# Nanobody mutations at the surface of a hydrogenase maturation protease

The nanobody covers a patch of β-strand, an adjacent helix and nearby loops on a hydrogenase maturation protease from a Bacteroidota bacterium. All structures and binding effects described here are computed predictions, plausible but unmeasured.

Target sequence: MIAETNNNILVLGIGNEMLKDDGIGPKLVKKLQNFLPSENIDYMTSLLGGMETIEIMKGYDEVVIIDGIITDDGMPGTVYYMTYPLNMKTLHLSNAHDISFDMSVKLARRLNIPFPERIRIIAIEILEDREFGEELTEPLQERYGEIFSTIAGMVQESACCE

Starting nanobody: QVQLVESGGGLVQAGGSLRLSCAASGRTSSIYTMGWFRQAQGKEREFVATIFVSGGSTYYTNSVKGRFTISRDDATNTVYLQMNSLKPEDTAIYYCAAQTREDEVIIINSPPKGYWGQGTQVTVSS

Here is the predicted structure of the unmutated complex.
Amino acid sequence: MIAETNNNILVLGIGNEMLKDDGIGPKLVKKLQNFLPSENIDYMTSLLGGMETIEIMKGYDEVVIIDGIITDDGMPGTVYYMTYPLNMKTLHLSNAHDISFDMSVKLARRLNIPFPERIRIIAIEILEDREFGEELTEPLQERYGEIFSTIAGMVQESACCE
Amino acid sequence: QVQLVESGGGLVQAGGSLRLSCAASGRTSSIYTMGWFRQAQGKEREFVATIFVSGGSTYYTNSVKGRFTISRDDATNTVYLQMNSLKPEDTAIYYCAAQTREDEVIIINSPPKGYWGQGTQVTVSS
Repeated sequence: MIAETNNNILVLGIGNEMLKDDGIGPKLVKKLQNFLPSENIDYMTSLLGGMETIEIMKGYDEVVIIDGIITDDGMPGTVYYMTYPLNMKTLHLSNAHDISFDMSVKLARRLNIPFPERIRIIAIEILEDREFGEELTEPLQERYGEIFSTIAGMVQESACCE
Repeated sequence: QVQLVESGGGLVQAGGSLRLSCAASGRTSSIYTMGWFRQAQGKEREFVATIFVSGGSTYYTNSVKGRFTISRDDATNTVYLQMNSLKPEDTAIYYCAAQTREDEVIIINSPPKGYWGQGTQVTVSS
């Protein structure tokens, strides 16, 4: 018999681990699950953003999305923090031709679907998201420990207010 | 429209301590984060510590965890960096930086575009 648990927080990594740096979100989430296991946090990965993420997010109080980003001037490995509504488009949350992430969130809230009140986005500046490969690019590998420590601290802070 | 002034740098022997201060003026109510960055001779400016104004959350680069503490005095809009157990490798110009609510995205572990002070020299002798 499994006791009912009330998991308030979702940590969701989006990306494809077979496409070099595109896999940074899922890689980080898998490491976080091992480093910060908690009854109050569910760790999940998804290959694609968009409407599928809305279904995954239902029923949580808070969601932390971890995704890659490519900017004109960004240093590889930079960690960006933003809260919904989004001010920058990350790789898997930008979609110009479908129902946008923003519209999907607004619709879920208007329909009174149990949906997170707090949506945080953590983006990591990457170099390569289209080449086949399971390993991160060298600049991302060099900063991986710093990136992980930063994100682990952010996730741990979300869990500490019981 | 935010001005930052650092102070407290100087020469100290290894194992010693220093406390840096960064006083903010101007539109200080718009400040969202304040942080410390450092630049050793011949190197790029690197992240040391960041504090969020609301909530007081702090983040550190790995090499200073347990030795440095960032803190903020809300009444005076001043951020401090208490540096203990100093090593010669900590020798650098230390810069204060601030990001405001007008910044759309907050940068944690790299130099932001925001507002910067002039820097204060910290030299740790062996």

Numbering runs sequentially along each chain rather than by an antibody scheme. In the starting design, the nanobody's CDR3 loop lies along the target strand, with Ile106 and Ile108 forming backbone hydrogen bonds to target Tyr81 and Val79, respectively. CDR2 meets the helix near target Met154 and Glu157. Each mutant is built from and compared with the working design, the best so far.

## 1. Phe52Trp/Ser110Thr

Phe52Trp/Ser110Thr is predicted to bind much more weakly than the starting design. The larger ring at 52 still meets target Tyr81, while Thr110 keeps serine's hydrogen bonds to target Thr78 and Arg143 and adds contact with Met75. Elsewhere, binder Ser57 loses its bond to target Glu157, and binder Glu104 bonds to target Asn87 through its side chain instead of its backbone. The added bulk may shift the loops, but neither mutation is isolated.

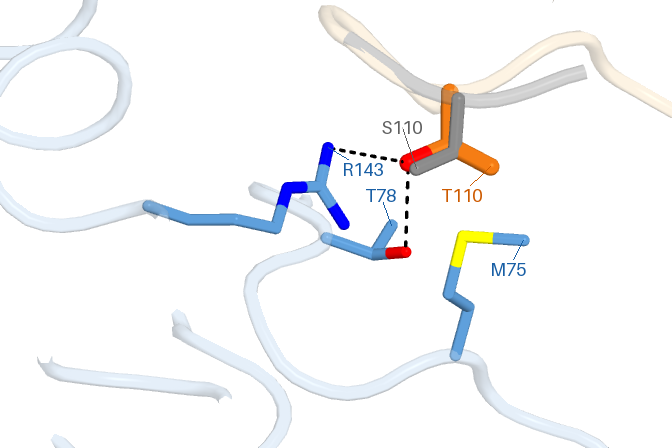
Ser110Thr, with the old side chain gray, the new one orange, and target Met75, Thr78 and Arg143 blue. Here and below, any dashes link polar atoms that lie close in one sampled model; some don't hold up in repeat predictions, and the text doesn't count them.

## 2. Glu104Asp/Ile108Val

Predicted binding is about the same with Glu104Asp/Ile108Val, and the starting design stays. The shorter acid at 104 hydrogen-bonds to target Asn87 through its side chain, replacing a backbone bond. Val108 loses target Tyr81 but retains the bond to Val79 and contact with Thr150 and Met154, which may be enough.

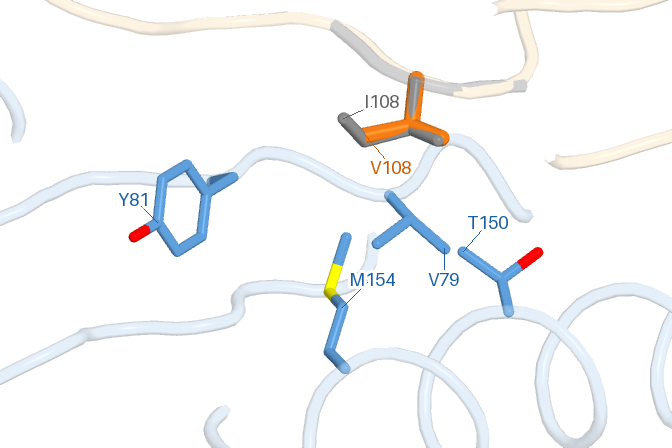
Ile108Val beside target Val79, Tyr81, Thr150 and Met154.

## 3. Tyr32Met/Ile106Val

Tyr32Met/Ile106Val is predicted to bind more tightly and becomes the working design. Position 32, in CDR1, has no consistent contact with the target before or after. Val106, like isoleucine a β-branched residue suited to strands, preserves the backbone pairing and side-chain contact with target Tyr81. These unchanged contacts do not explain the gain.

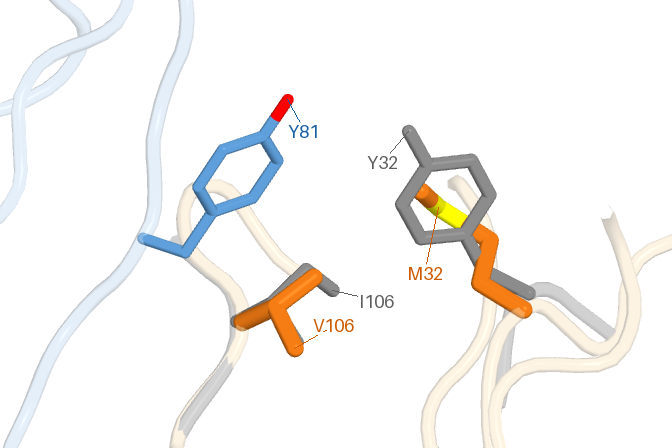
Ile106Val and Tyr32Met, shown with target Tyr81.

## 4. Glu104Asn/Asn109Val

With Glu104Asn/Asn109Val, the nanobody is predicted to bind far more weakly, and it cannot be placed reliably on the target. In the working design, Glu104 touches target Asn87, while Asn109 hydrogen-bonds to the backbone of target Gly77 and Val79, to Glu146 and, through its own backbone, to Arg143. Valine's side chain cannot hydrogen-bond, so loss of this link between strand and helix is a likely cause.

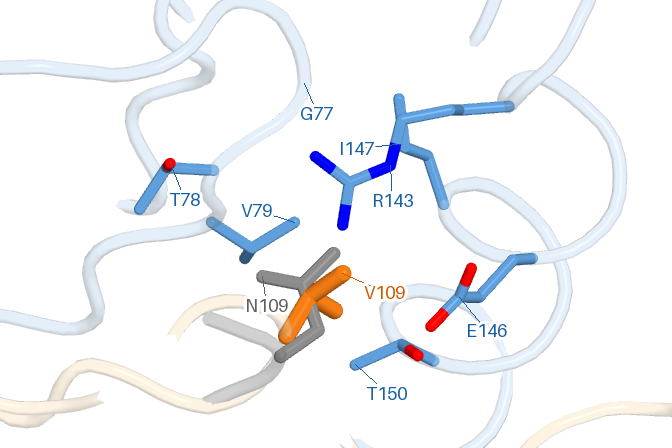
Asn109Val among target Gly77, Val79, Arg143 and Glu146.

## 5. Glu104Tyr/Ile107Phe

The Glu104Tyr/Ile107Phe mutant is predicted to bind much more weakly, in a different pose. Binder residue 104 leaves target Asn87 to pair with the Val79 backbone, touch Arg143 and bond to Glu146. Residue 107 moves from target Tyr80 to Tyr81. The new rings together appear to disfavor the original alignment of CDR3 along the strand.

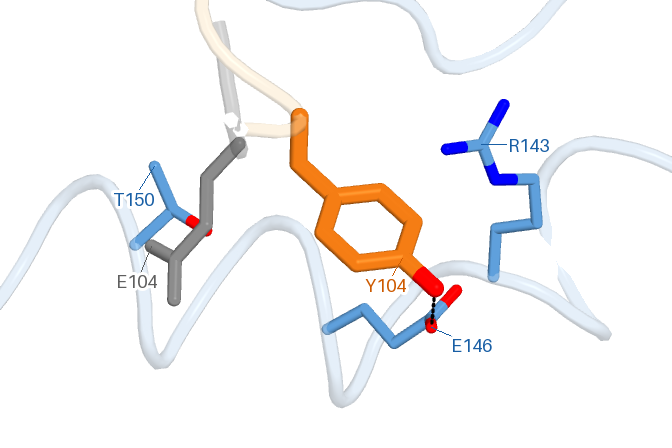
Glu104Tyr near target Arg143, Glu146 and Thr150, with the old binder laid onto the new pose.

## 6. Glu104Lys/Ile108Leu

Much weaker binding is predicted for Glu104Lys/Ile108Leu. Lys104 keeps the backbone bond to target Asn87 despite the reversed charge. Leu108 still bonds to target Val79 and touches Thr150 and Met154, but no longer nestles against Val79. Target Glu146 gains contact with binder Asn109 and loses a hydrogen bond that framework Thr61 makes in the working design. Either leucine's different branching or the new charge could be responsible.

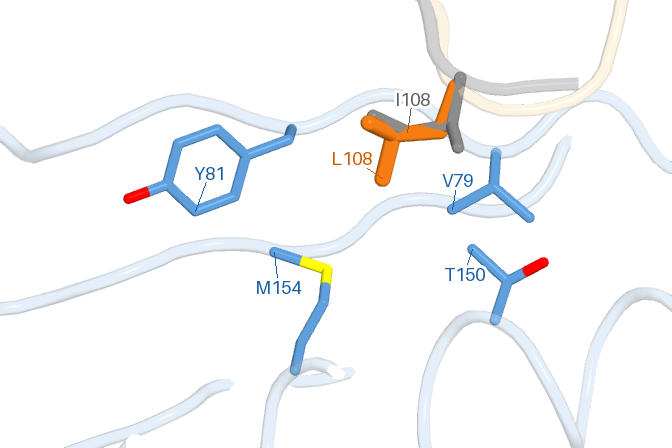
Ile108Leu with target Val79, Tyr81, Thr150 and Met154.

## 7. Asn109Lys/Ser110Asp

Asn109Lys/Ser110Asp is predicted to bind far more weakly, with no dependable binding geometry. The original pair hydrogen-bonds to the target from Gly77 to Val79 and at Arg143 and Glu146. Although the new charges might seem to complement those last two residues, the site probably depends more on the fit of short, neutral polar groups.

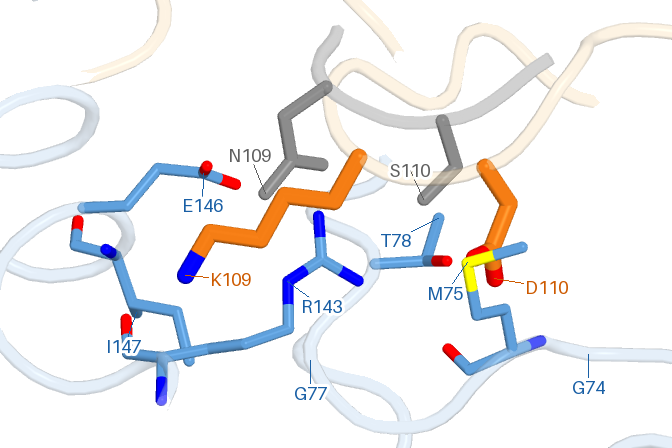
Asn109Lys and Ser110Asp laid onto the earlier design's pose, near target Thr78, Arg143 and Glu146.

## 8. Tyr59Met/Val105Leu/Ile107Trp

Carrying Tyr59Met/Val105Leu/Ile107Trp, the nanobody is predicted to bind much more weakly. In the working design, Tyr59 spans target Thr150, Gly153 and Met154; methionine reaches only Met154, and binder Thr61 loses its bond to target Glu146. Leu105 retains target Tyr80, Met82 and Met88 but not Asn87, while Trp107 touches target Thr78 in addition to Tyr80. Poorer coverage of the helix may outweigh the added strand contact.

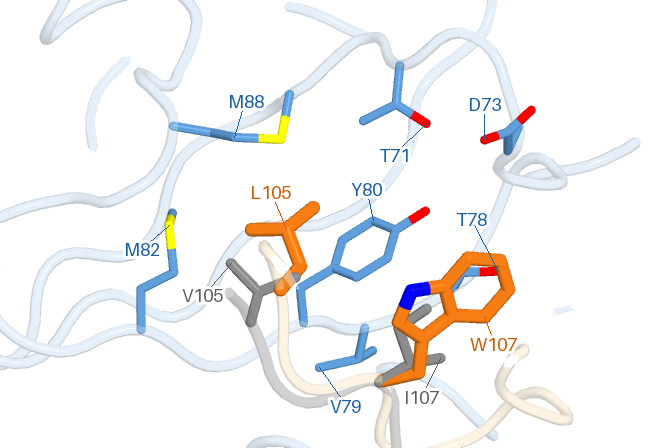
Val105Leu and Ile107Trp beside target Thr78, Tyr80, Met82 and Met88.

## 9. Ser57Glu/Tyr59Phe/Asn109Pro

For Ser57Glu/Tyr59Phe/Asn109Pro, predicted binding is far weaker and the pose uncertain. Proline lacks the side-chain amide with which Asn109 grips the target strand, and it constrains the loop. Glu57 also puts an acid where serine grazed target Glu157, and Phe59 removes a hydroxyl from the ring covering the helix. Any of these could contribute.

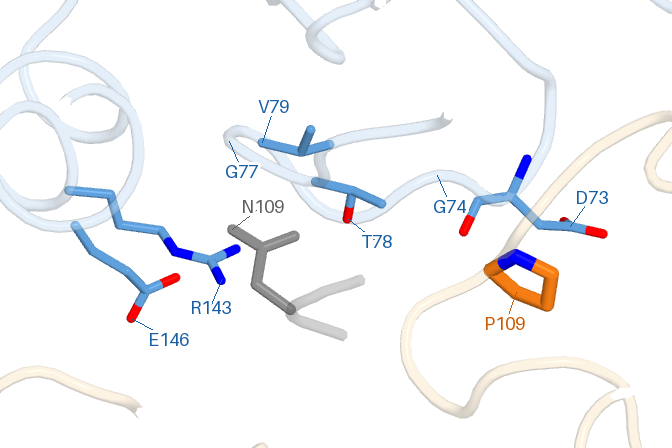
Asn109Pro laid onto the earlier design's pose, with target Gly77, Val79, Arg143 and Glu146.

## 10. Ile107Tyr/Ile108Leu

Ile107Tyr/Ile108Leu is predicted to bind much more weakly and yields no trustworthy complex. Ile107 ordinarily rests against target Tyr80, and Ile108 against Val79, Thr150 and Met154. Both mutations remove β-branching, which may help keep this segment extended. Mutants 5, 6 and 8 fit that reading, though none isolates it.

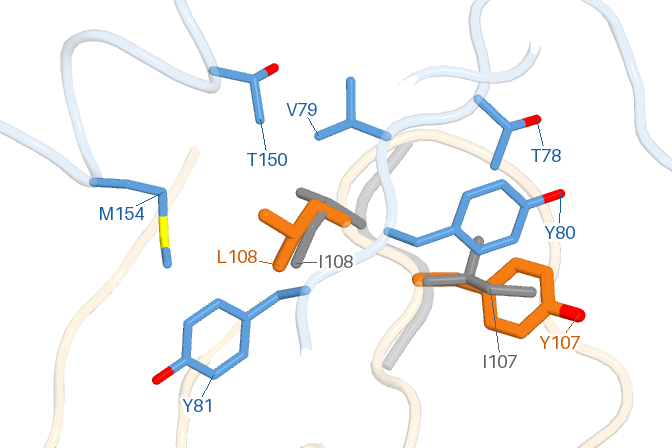
Ile107Tyr and Ile108Leu with target Val79, Tyr80, Thr150 and Met154.

## 11. Ser57Gly/Val105Tyr/Val106Thr

Tighter binding is predicted for Ser57Gly/Val105Tyr/Val106Thr, which becomes the working design. Tyr105 gives up valine's contact with target Asn87 but offers a broad ring to Tyr80, Met82 and Met88, aromatic and sulfur-containing partners that generally suit it. Thr106 keeps the backbone bond to target Tyr81 without leaning on that residue, and binder Ile107 now also reaches target Thr78. Gly57, like serine, only brushes target Glu157. A better fit at 105 is plausible, but the gain belongs to the three mutations together.

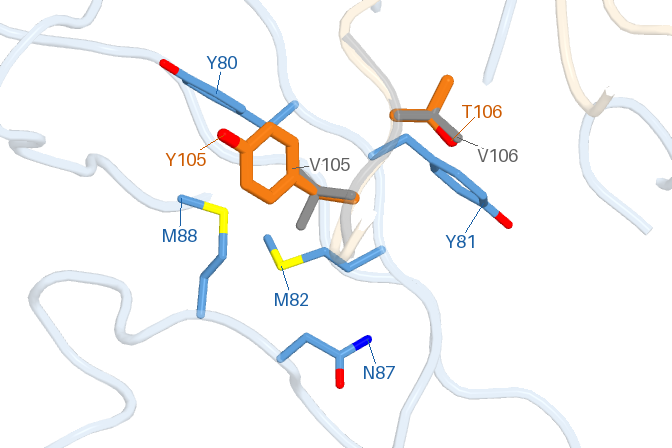
Val105Tyr and Val106Thr beside target Tyr80, Tyr81, Met82 and Met88.

## 12. Asn109Tyr/Pro111Asn

Relative to the new working design, Asn109Tyr/Pro111Asn is predicted to bind far more weakly, and its placement is unresolved. A bulky ring is unlikely to reproduce asparagine's bonds to the backbone of target Gly77 and Val79. Pro111 has only marginal contact with target Met75, but replacing it may loosen CDR3.

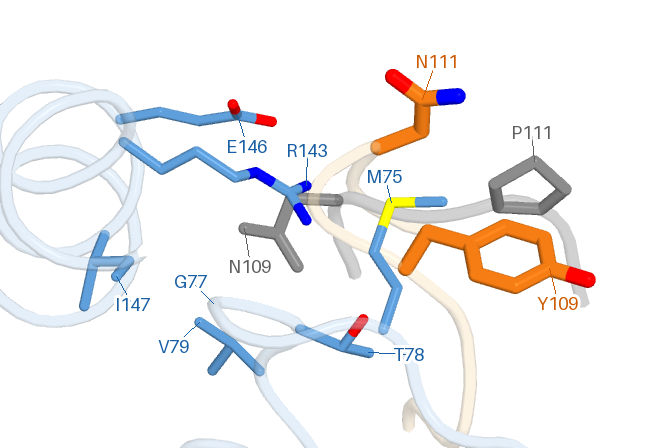
Asn109Tyr and Pro111Asn near target Met75, Gly77, Val79 and Glu146.

## 13. Ser54Thr/Ile108Val/Pro111Ala

The Ser54Thr/Ile108Val/Pro111Ala mutant is predicted to bind much more weakly. Residue 54, previously without steady contact, now grazes target Glu157. Val108 retains target Val79 and Thr150 and adds Met154, while Ala111 loses the faint contact with Met75. Binder Thr61 and Ile107 lose their links to target Glu146 and Thr78, respectively. Because Val108 is tolerated in mutant 2, loss of proline's rigidity is a reasonable suspect, although the backgrounds differ.

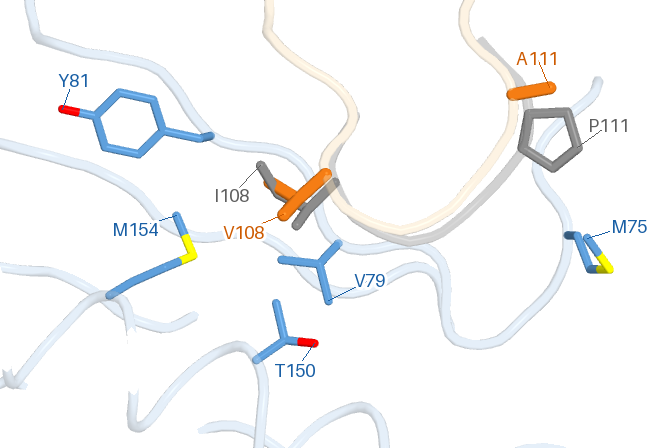
Ile108Val and Pro111Ala with target Met75, Val79, Thr150 and Met154.

## 14. Ser54Arg/Tyr105Ile/Thr106Ile

Predicted binding weakens sharply with Ser54Arg/Tyr105Ile/Thr106Ile. Arg54, like serine, makes no lasting contact. Ile105 keeps target Tyr80, Met82 and Met88 and adds Asn87, and Ile106 restores side-chain contact with target Tyr81, but binder Ile107 loses target Thr78. These contacts do not readily explain so large a drop, which may reflect the missing ring or the added charge.

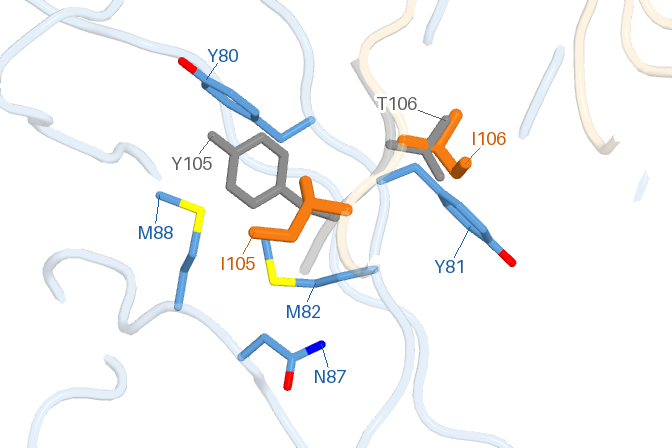
Tyr105Ile and Thr106Ile beside target Tyr80, Tyr81, Met82, Asn87 and Met88.

## 15. Ser54Lys/Asn109Leu

Ser54Lys/Asn109Leu is predicted to bind far more weakly, without a reliable pose. Ser54 has no steady target partner to lose. Leucine resembles asparagine in shape but cannot replace its side-chain bonds to target Gly77, Val79 and Glu146, suggesting that shape alone is insufficient at 109. An effect of Lys54 cannot be excluded.

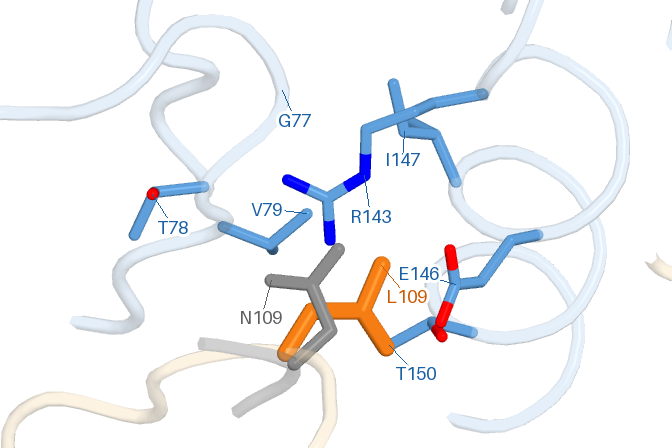
Asn109Leu among target Gly77, Val79, Arg143 and Glu146.

## 16. Asn109Phe/Pro111Leu

With Asn109Phe/Pro111Leu, the nanobody is predicted to bind much more weakly, and its position is again uncertain. Phenylalanine brings a nonpolar ring to the polar site between target Gly77 and Glu146, while Leu111 removes a backbone constraint near target Met75. Both could disturb this end of CDR3.

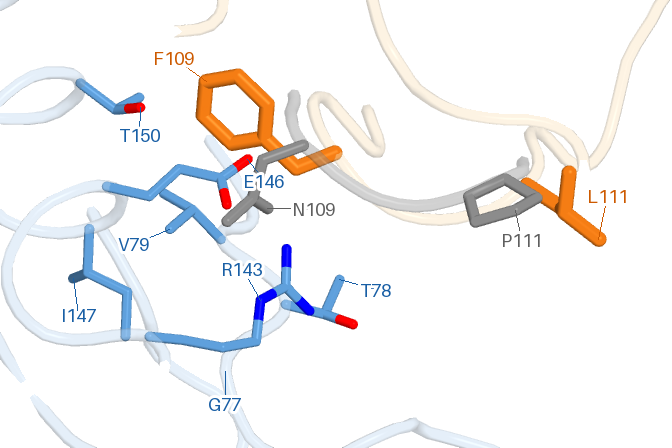
Asn109Phe and Pro111Leu with target Gly77, Thr78, Arg143 and Glu146.

## The resulting design

The best design overall is mutant 11, which carries Tyr32Met/Ser57Gly/Val105Tyr/Ile106Thr relative to the start. It is predicted to bind more tightly than the starting nanobody, with a confidently modelled interface.

Final nanobody: QVQLVESGGGLVQAGGSLRLSCAASGRTSSIMTMGWFRQAQGKEREFVATIFVSGGGTYYTNSVKGRFTISRDDATNTVYLQMNSLKPEDTAIYYCAAQTREDEYTIINSPPKGYWGQGTQVTVSS

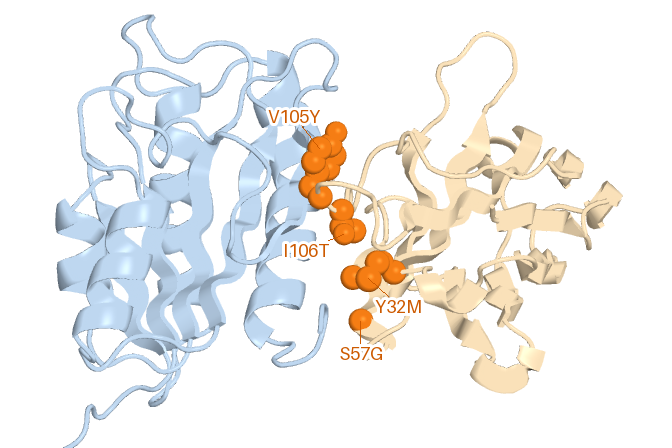
The final complex, with the target pale blue, the binder pale orange and side chains that differ from the start as orange spheres.

## What the target favors

The predictions favor a CDR3 whose backbone pairs with target Tyr81 and Val79 at positions 106 and 108. The better designs keep β-branched residues from 106 to 108, and the best sets Tyr105 against target Tyr80, Met82 and Met88. Short, polar Asn109 and Ser110 tie the strand to target Arg143 and Glu146. Binder Tyr59 covers the helix, framework Phe47, Thr61 and Asn62 meet target Glu146, and an acidic residue at 104 sits against target Asn87.

The clearest change to avoid is replacing Asn109, since every mutant that does so loses a reliable pose. Aromatic residues at 107, leucine at 108 and replacement of Tyr59 or Pro111 also accompany much weaker predicted binding. Each occurs alongside other mutations, so these preferences remain inferences from recurring patterns.